# Editing a nanobody against VacJ

The nanobody covers a patch of helices and loops on VacJ, a protein from Betaproteobacteria. This surface includes a hydrophobic area around a tryptophan, a cluster of acidic side chains, and a loop near the C-terminus.

Target sequence: MFEVNRSIALLRPQAPFLAWLKSLPGGIDPQLTLDALSADCNALLIPPAEDADDARRFVQQRYRQLFEAELADWCEDESLWPQNISPNLFQQWFRVEIHSVLTDLVEEPLEREAFAPLDLDGRAE

Starting nanobody sequence: QLQLVESGGGLVQAGGSMRLSCAASRNFYRYMRGWHRQAPGKQRELVAKIRFGITMYADSVKGRFTISRDNTKNTVYLQMNSLKVEDTAVYYCAAKLRSRGPTYWGQGTQVTVSS

All structures and binding outcomes here are computed, with none measured in the laboratory. Residues are numbered sequentially along each chain, without an antibody numbering scheme.

At the start, the binder's CDR2 loop sets Ile54 and Met56 against target Ile28 and Trp74, while its CDR3 loop presents Lys96, Arg98 and Ser99 to the acidic cluster of target Glu70, Asp73 and Glu76. Each variant is made from, and compared with, the current lead, meaning the best design so far.

## Met56→His and Ser99→Ile

Does a variant with Met56→His and Ser99→Ile bind at least as well as the starting design? No, it is predicted to fall far short.

In CDR2, Met56 rests against target Ile28 and Trp74, whereas histidine finds no lasting partner. In CDR3, Ser99 hydrogen-bonds to target Asp73, whereas Ile99 bonds through its backbone to target Asp40, with the binder docked differently. Either loss could be responsible, and neither edit is kept.

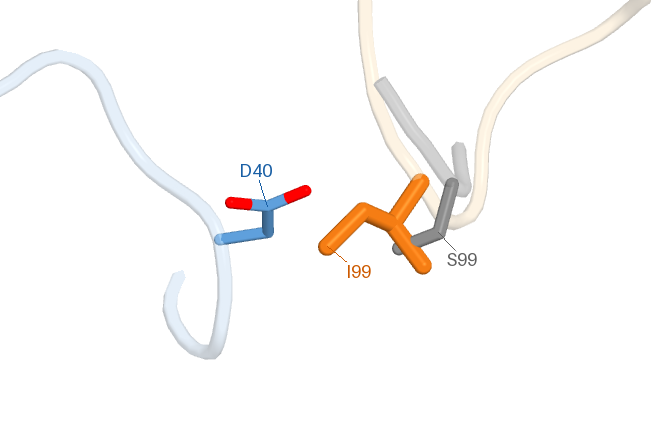
Ser99→Ile near target Asp40, with the old binder laid onto the new pose, the old side chain gray, the new one orange and the target blue. Throughout, dashed lines are the polar contacts of just the one model drawn; a bond that most other predictions lack is treated as absent in the text.

## Arg98→Pro

Suppose Arg98→Pro is swapped in: is that an upgrade for binding? Yes, a predicted upgrade, and this variant becomes the current lead.

Arg98 in CDR3 forms salt bridges with target Glu70 and Asp73 and a hydrogen bond to target Asn42. Proline only grazes Asp73, and binder Lys96 moves its salt bridge from target Glu76 to Asp73. Proline restricts the backbone, so it may favor a loop shape worth more than arginine's contacts.

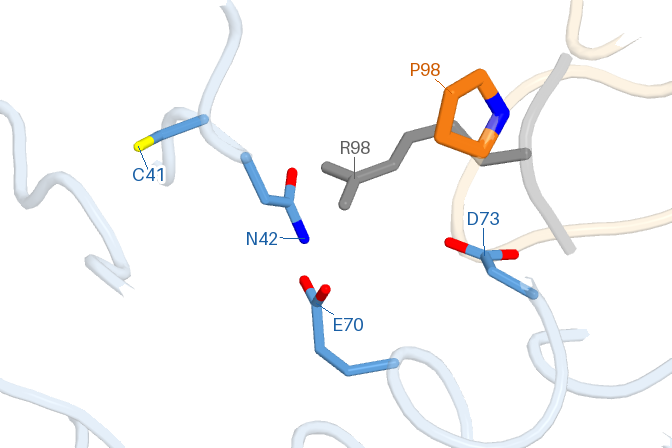
Arg98→Pro with target Cys41, Asn42, Glu70 and Asp73.

## Ile54→Tyr and Ser99→Tyr

Do Ile54→Tyr and Ser99→Tyr reduce binding? Yes, predicted binding drops sharply, and both edits are discarded.

Ile54 nestles among target Ile28, Leu32, Leu37 and Trp74, while Ser99 now hydrogen-bonds to target Glu70 and Asp73. The variant cannot be placed reliably, so its contacts are unknown. A large aromatic ring may crowd either site.

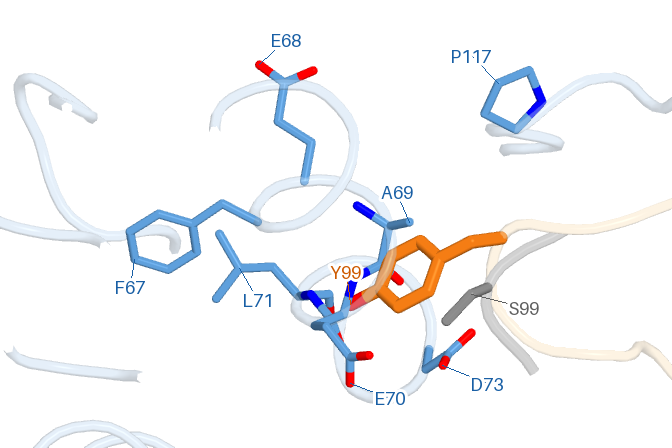
Ser99→Tyr laid onto the earlier design's pose, near target residues including Ala69, Glu70, Asp73 and Pro117.

## Pro98→Met

Which direction does binding move with Pro98→Met? Steeply downward in the prediction, so proline stays.

Pro98 has only a glancing contact with target Asp73, yet replacing it leaves no trustworthy docked structure. A plausible reading is that flexible methionine offers neither proline's backbone restraint nor the salt bridges of the original arginine.

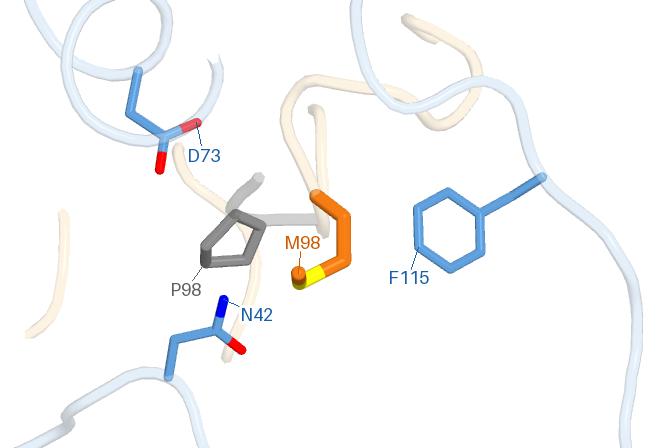
Pro98→Met laid onto the earlier design's pose, with target Asn42, Asp73 and Phe115.

## Pro102→Ser

For binding, is Pro102→Ser an improvement or a regression? Neither: it is predicted to perform on par, and the current lead is unchanged.

Neither residue keeps a stable contact with VacJ at this CDR3 position. Unlike binder Pro98, this proline seems to contribute little through its rigidity.

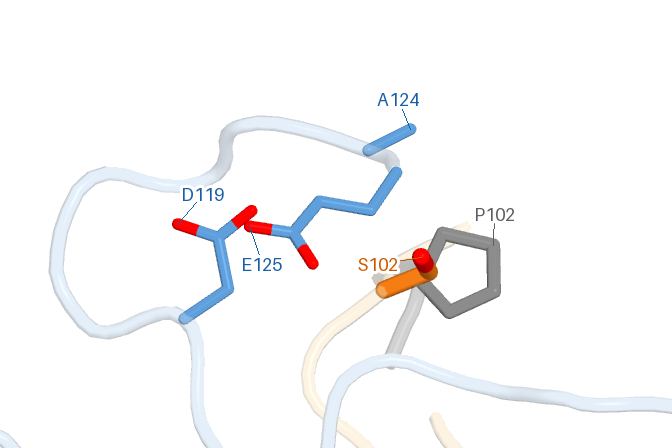
Pro102→Ser with target Asp119, Ala124 and Glu125.

## Met32→Ile and Ser99→Asn

Would Met32→Ile and Ser99→Asn hurt how the binder sticks? No, they are expected to help, and both enter the current lead.

In CDR1, Met32 lies against target Asp73 and Trp74, and isoleucine keeps only the Asp73 contact. Asn99 preserves serine's hydrogen bonds to target Glu70 and Asp73, adds one to target Asn42 and touches target Ala69. Its amide can both donate and accept hydrogen bonds, which probably suits this polar site, although the gain belongs to the pair of edits.

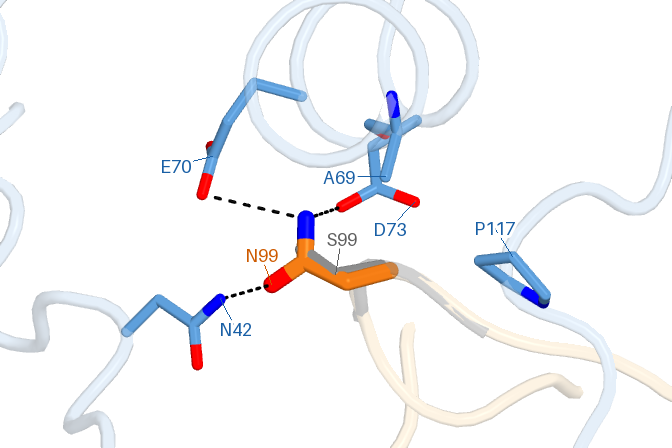
Ser99→Asn with target Asn42, Ala69, Glu70, Asp73 and Pro117.

## Phe52→His and Gly101→Tyr

Is a variant with Phe52→His and Gly101→Tyr at least as good as the current lead? Yes, it roughly matches it in predicted binding, without replacing it.

His52 in CDR2 leans on target Asp40 just as phenylalanine does. In CDR3, Gly101 skims target Ala116 and Asp119, whereas tyrosine reaches target Leu118. Binder Asp59 gains contact with target Pro25, while binder Thr103 loses its backbone hydrogen bond to target Asp119. These changes may be minor or may cancel.

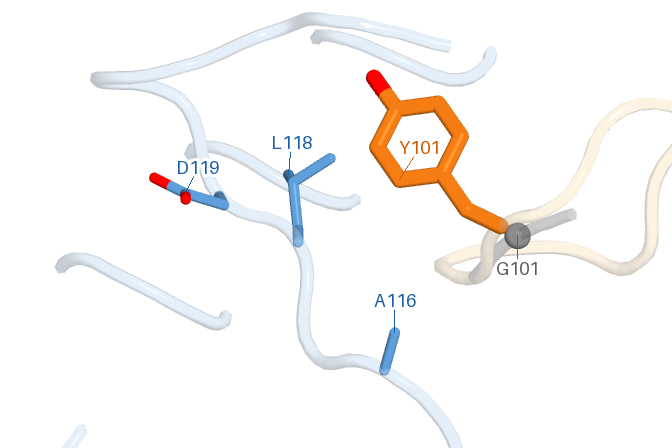
Gly101→Tyr with target Ala116, Leu118 and Asp119.

## Ile32→Ala and Phe52→Arg

Would swapping in Ile32→Ala and Phe52→Arg upgrade binding? No, the prediction is a large downgrade, and neither is kept.

Alanine loses Ile32's contact with target Asp73. Arg52 keeps phenylalanine's contact with target Asp40, hydrogen-bonds to that residue's backbone and reaches target Asn42. Elsewhere, binder Met56 gains contact with target Trp74, while binder Asp59 and Thr103 lose contacts. A gap beside Asp73 could explain the drop, but so could the cost of confining arginine.

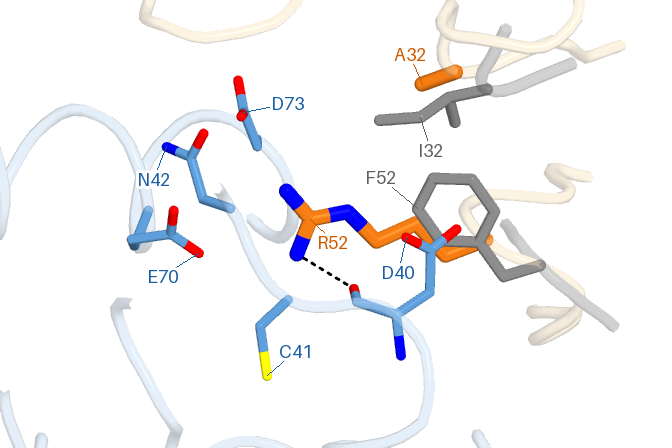
Phe52→Arg and Ile32→Ala with target Asp40, Cys41, Asn42, Glu70 and Asp73.

## Gly101→Ser

Does Gly101→Ser reduce binding? No, predicted binding holds about level, and the current lead keeps glycine.

Where glycine merely brushes the target's C-terminal loop, serine hydrogen-bonds to the backbone of target Ala116 and lies against target Leu118 and Asp119. Meanwhile, binder Asp59 loses its packing against target Gly26, and binder Thr103 its backbone bond to target Asp119. The local gains may be offset by those losses.

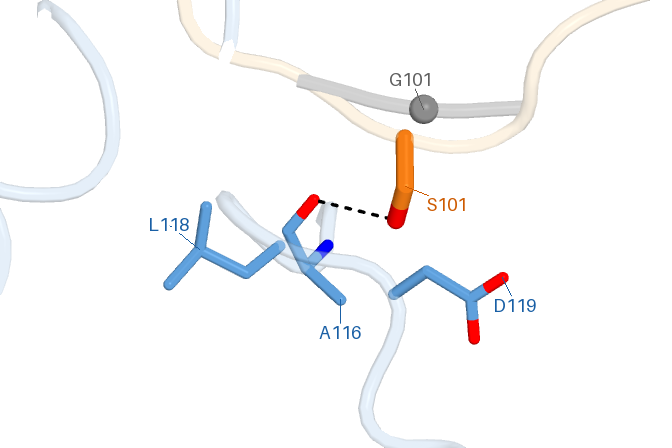
Gly101→Ser with target Ala116, Leu118 and Asp119.

## Ile32→His

Which way does Ile32→His move binding? Downward, as modelled, so isoleucine stays.

Histidine retains the contact with target Asp73 and adds one with target Trp74, while binder Thr103 loses its backbone bond to target Asp119. That bond also disappears in variants that hold level, so the contacts do not readily explain the decline. An aliphatic side chain may simply fit better than a polar ring.

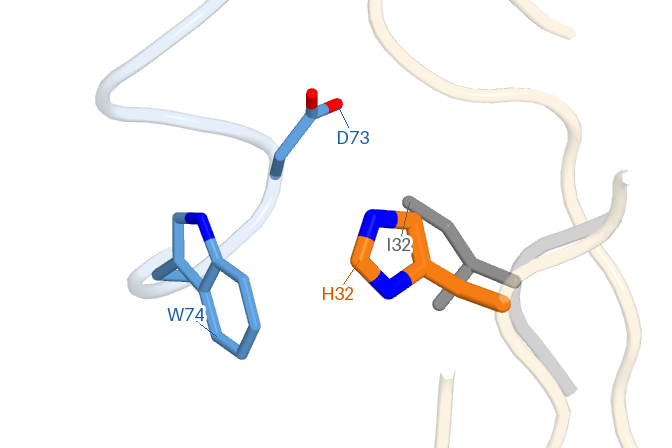
Ile32→His with target Asp73 and Trp74.

## Ile54→Leu and Asn99→Ile

Are Ile54→Leu and Asn99→Ile together an improvement or a regression? A severe regression in predicted binding, and the current lead stands.

No dependable arrangement of the complex emerges. Isoleucine's side chain cannot make Asn99's hydrogen bonds to target Asn42, Glu70 and Asp73. Leucine remains hydrophobic, but branches differently from Ile54 and may fit less well among target Ile28, Leu32, Leu37 and Trp74. The two effects cannot be separated.

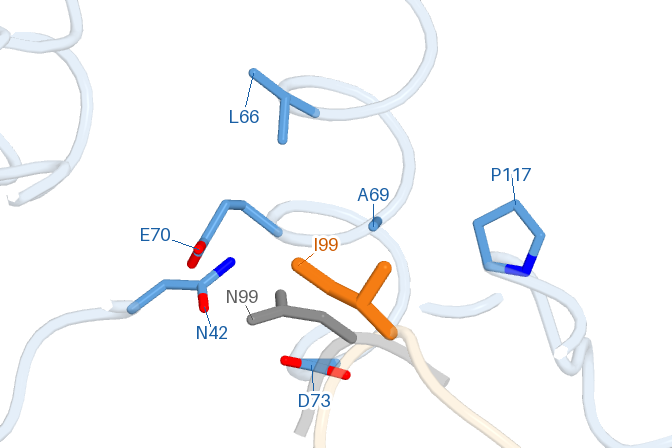
Asn99→Ile laid onto the earlier design's pose, near target residues including Asn42, Ala69, Glu70 and Asp73.

## Lys49→Asn and Gly101→Glu

Would Lys49→Asn and Gly101→Glu hurt the binder's grip? Yes, they are predicted to hurt, and both are dropped.

Lys49 in CDR2 hydrogen-bonds to the backbone of target Asp73, while the shorter asparagine holds no contact. Glu101 turns glycine's light touch into a backbone bond with target Ala116, and binder Thr103 loses its backbone bond to target Asp119. Both edits make the binder more negative, which is probably unfavorable against this acidic surface.

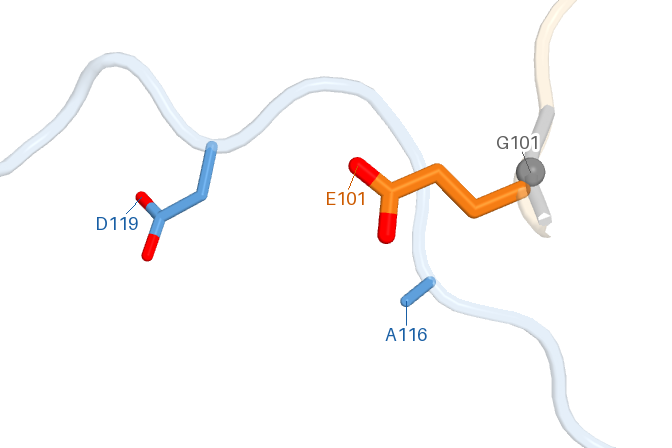
Gly101→Glu with target Ala116 and Asp119.

## Arg100→Gly

Does Arg100→Gly clear the bar set by the current lead? No, its computed binding falls short, and arginine stays.

Arg100 in CDR3 lies against target Phe115, whereas glycine makes a backbone bond with target Leu118. Binder Lys49, Met56 and Leu97 gain contacts, but binder Asn99 loses its side-chain hydrogen bonds to target Glu70 and Asp73 and its contact with target Ala69. Glycine's flexibility may let this neighbor slip out of position.

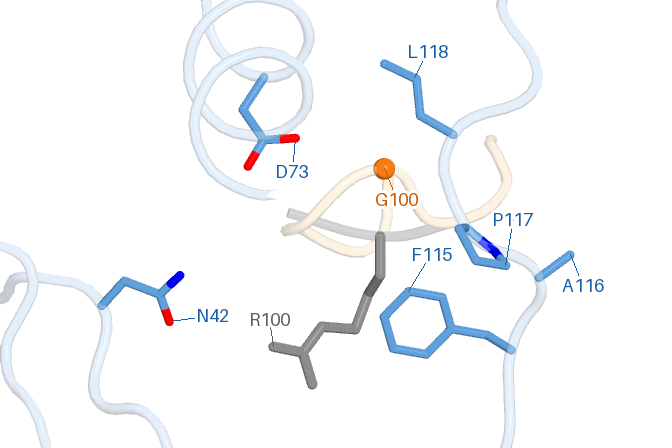
Arg100→Gly near target residues including Asp73, Phe115 and Leu118.

## Asn99→Glu and Gly101→Lys

Suppose Asn99→Glu and Gly101→Lys go in together: is that an upgrade? No, it is a large downgrade in predicted binding, and neither is carried forward.

Glu99 keeps asparagine's contacts with target Asn42 and Ala69 and its backbone bond to target Asp73. However, it places a negative charge beside target Glu70 and Asp73, where the amide makes hydrogen bonds. Lys101 goes beyond glycine's faint contact to bond with the backbone of target Asp119. Repulsion at binder position 99 is a likely cause, though that edit is not tested alone.

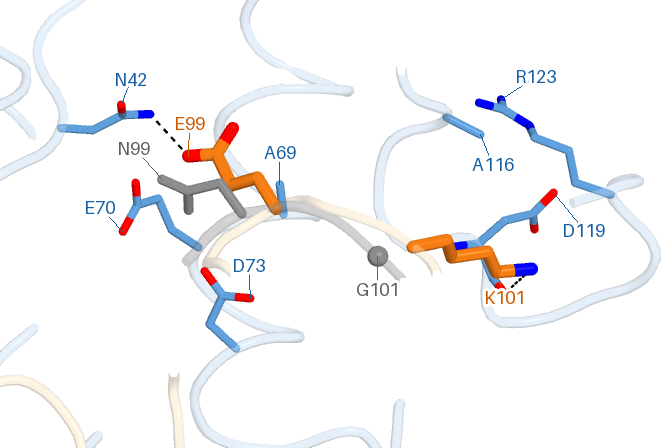
Asn99→Glu and Gly101→Lys near target residues including Asn42, Glu70, Asp73 and Asp119.

## Thr103→Tyr

Does Thr103→Tyr reduce binding? No, it increases predicted binding, and the variant becomes the current lead.

Thr103 in CDR3 hydrogen-bonds to target Asp119. Tyrosine gives this up, hydrogen-bonds to target Glu76 and settles against target Glu76 and Leu118. Binder Lys96 also gains contact with Leu118. A ring tipped with a hydroxyl seems well suited to a spot that offers both a hydrophobic side chain and a carboxylate.

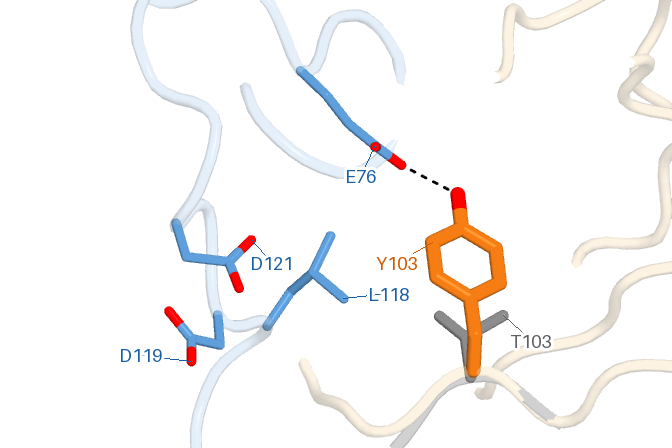
Thr103→Tyr with target Glu76, Leu118, Asp119 and Asp121.

## Lys96→Tyr

In which direction does Lys96→Tyr take binding? Far downward, by prediction, so lysine is retained.

Lys96 in CDR3 forms a salt bridge with target Asp73 and rests against target Leu118. With tyrosine, the binder's placement becomes too uncertain to read contacts from. Losing the positive charge beside the acidic cluster is a reasonable explanation, and the ring's bulk may add to it.

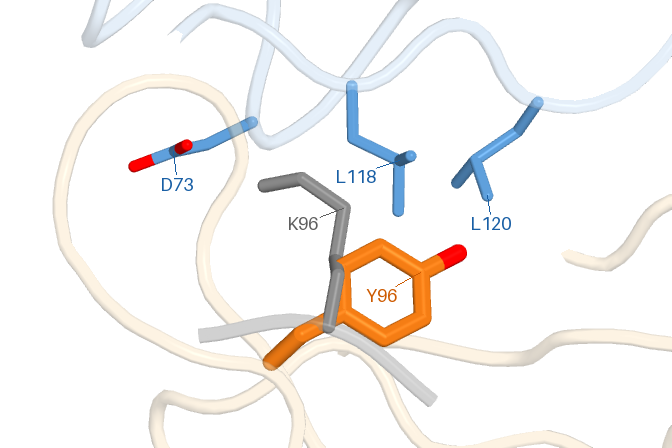
Lys96→Tyr laid onto the earlier design's pose, with target Asp73, Leu118 and Leu120.

## Ile54→Val and Tyr103→Val

Is the variant with Ile54→Val and Tyr103→Val an improvement or a regression? A regression in modelled binding, so it is set aside.

Val54 still touches target Leu32 and Trp74 but loses isoleucine's reach to target Ile28 and Leu37. Val103 keeps none of tyrosine's contacts with target Glu76 and Leu118, and binder Lys96 and Gly101 also lose contacts with the target's C-terminal loop. Both valines appear too short, though their shares of the loss are unknown.

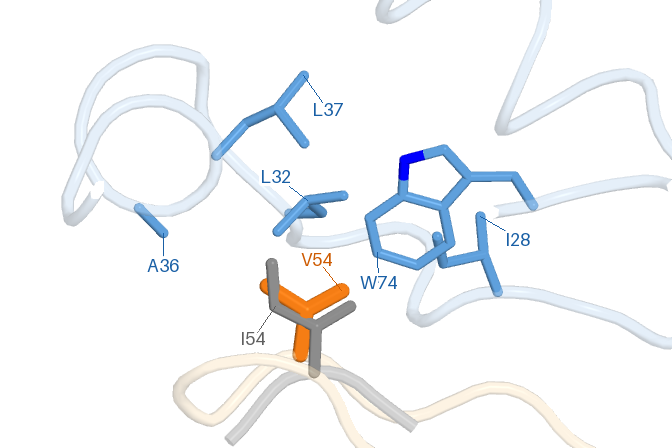
Ile54→Val with target Ile28, Leu32, Ala36, Leu37 and Trp74.

## Asn99→Gln

Would Asn99→Gln hurt how the binder sticks? No, it is predicted to have little real effect, and asparagine stays.

Glutamine preserves the hydrogen bonds to target Glu70 and Asp73 and the contact with target Ala69. It touches target Asn42 without asparagine's hydrogen bond. The site appears to accept a neutral amide of either length.

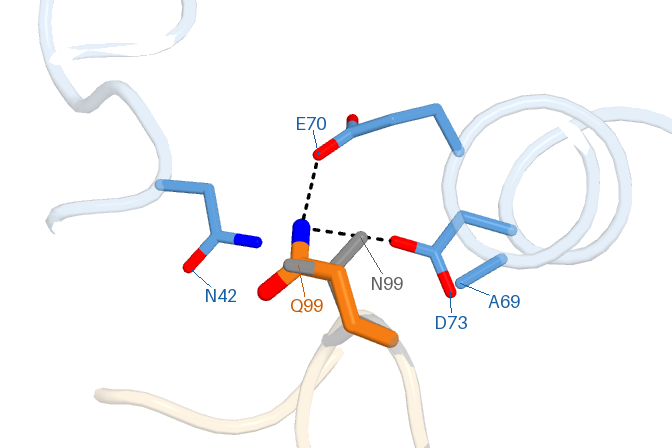
Asn99→Gln with target Asn42, Ala69, Glu70 and Asp73.

## Met32→Ile, Arg98→Pro, Ser99→Asn and Thr103→Tyr together

The best design overall carries these four edits. It is predicted to bind far better than the starting nanobody, and its interface is modelled with confidence.

Final sequence: QLQLVESGGGLVQAGGSMRLSCAASRNFYRYIRGWHRQAPGKQRELVAKIRFGITMYADSVKGRFTISRDNTKNTVYLQMNSLKVEDTAVYYCAAKLPNRGPYYWGQGTQVTVSS

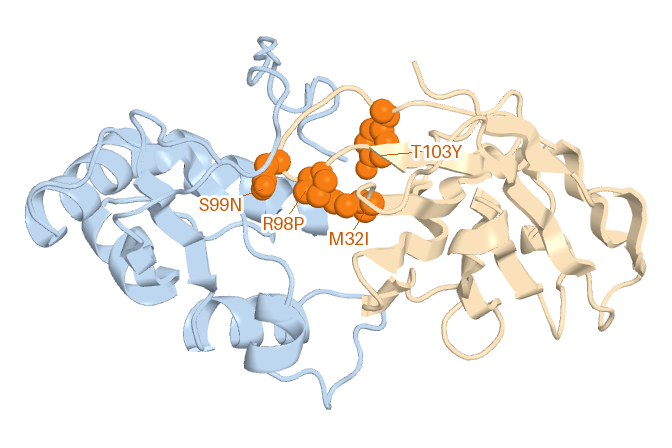
The whole final complex, with VacJ pale blue, the binder pale orange and the side chains that differ from the start as orange spheres.

## What VacJ wants from a binder

The predictions favor surrounding target Asp73 with positive charges and hydrogen-bond donors. Binder Lys96 and Arg51 form salt bridges with it, although Arg51 is never varied, and binder Lys49 bonds to its backbone. At binder position 99, a neutral amide, asparagine or glutamine, links target Glu70 and Asp73. Around these, the favored binder residues are isoleucine at 32, proline at 98 and arginine at 100, the last two probably helping to shape CDR3.

On the hydrophobic area around target Ile28 and Trp74, the favored designs keep binder Ile54 and Met56. Tyrosine at binder position 103 spans target Glu76 and Leu118. Binder positions 101 and 102 tolerate the uncharged replacements tried.

The predictions argue against methionine at binder position 98, histidine at 32, glycine at 100 and tyrosine at 96. With less certainty, because the edits come in pairs, they also disfavor acidic, aromatic or hydrophobic side chains at 99, a different size or shape at 54, and added negative charge. Extra contacts alone do not ensure better predicted binding, so each edit is best judged along with what it does to its neighbors.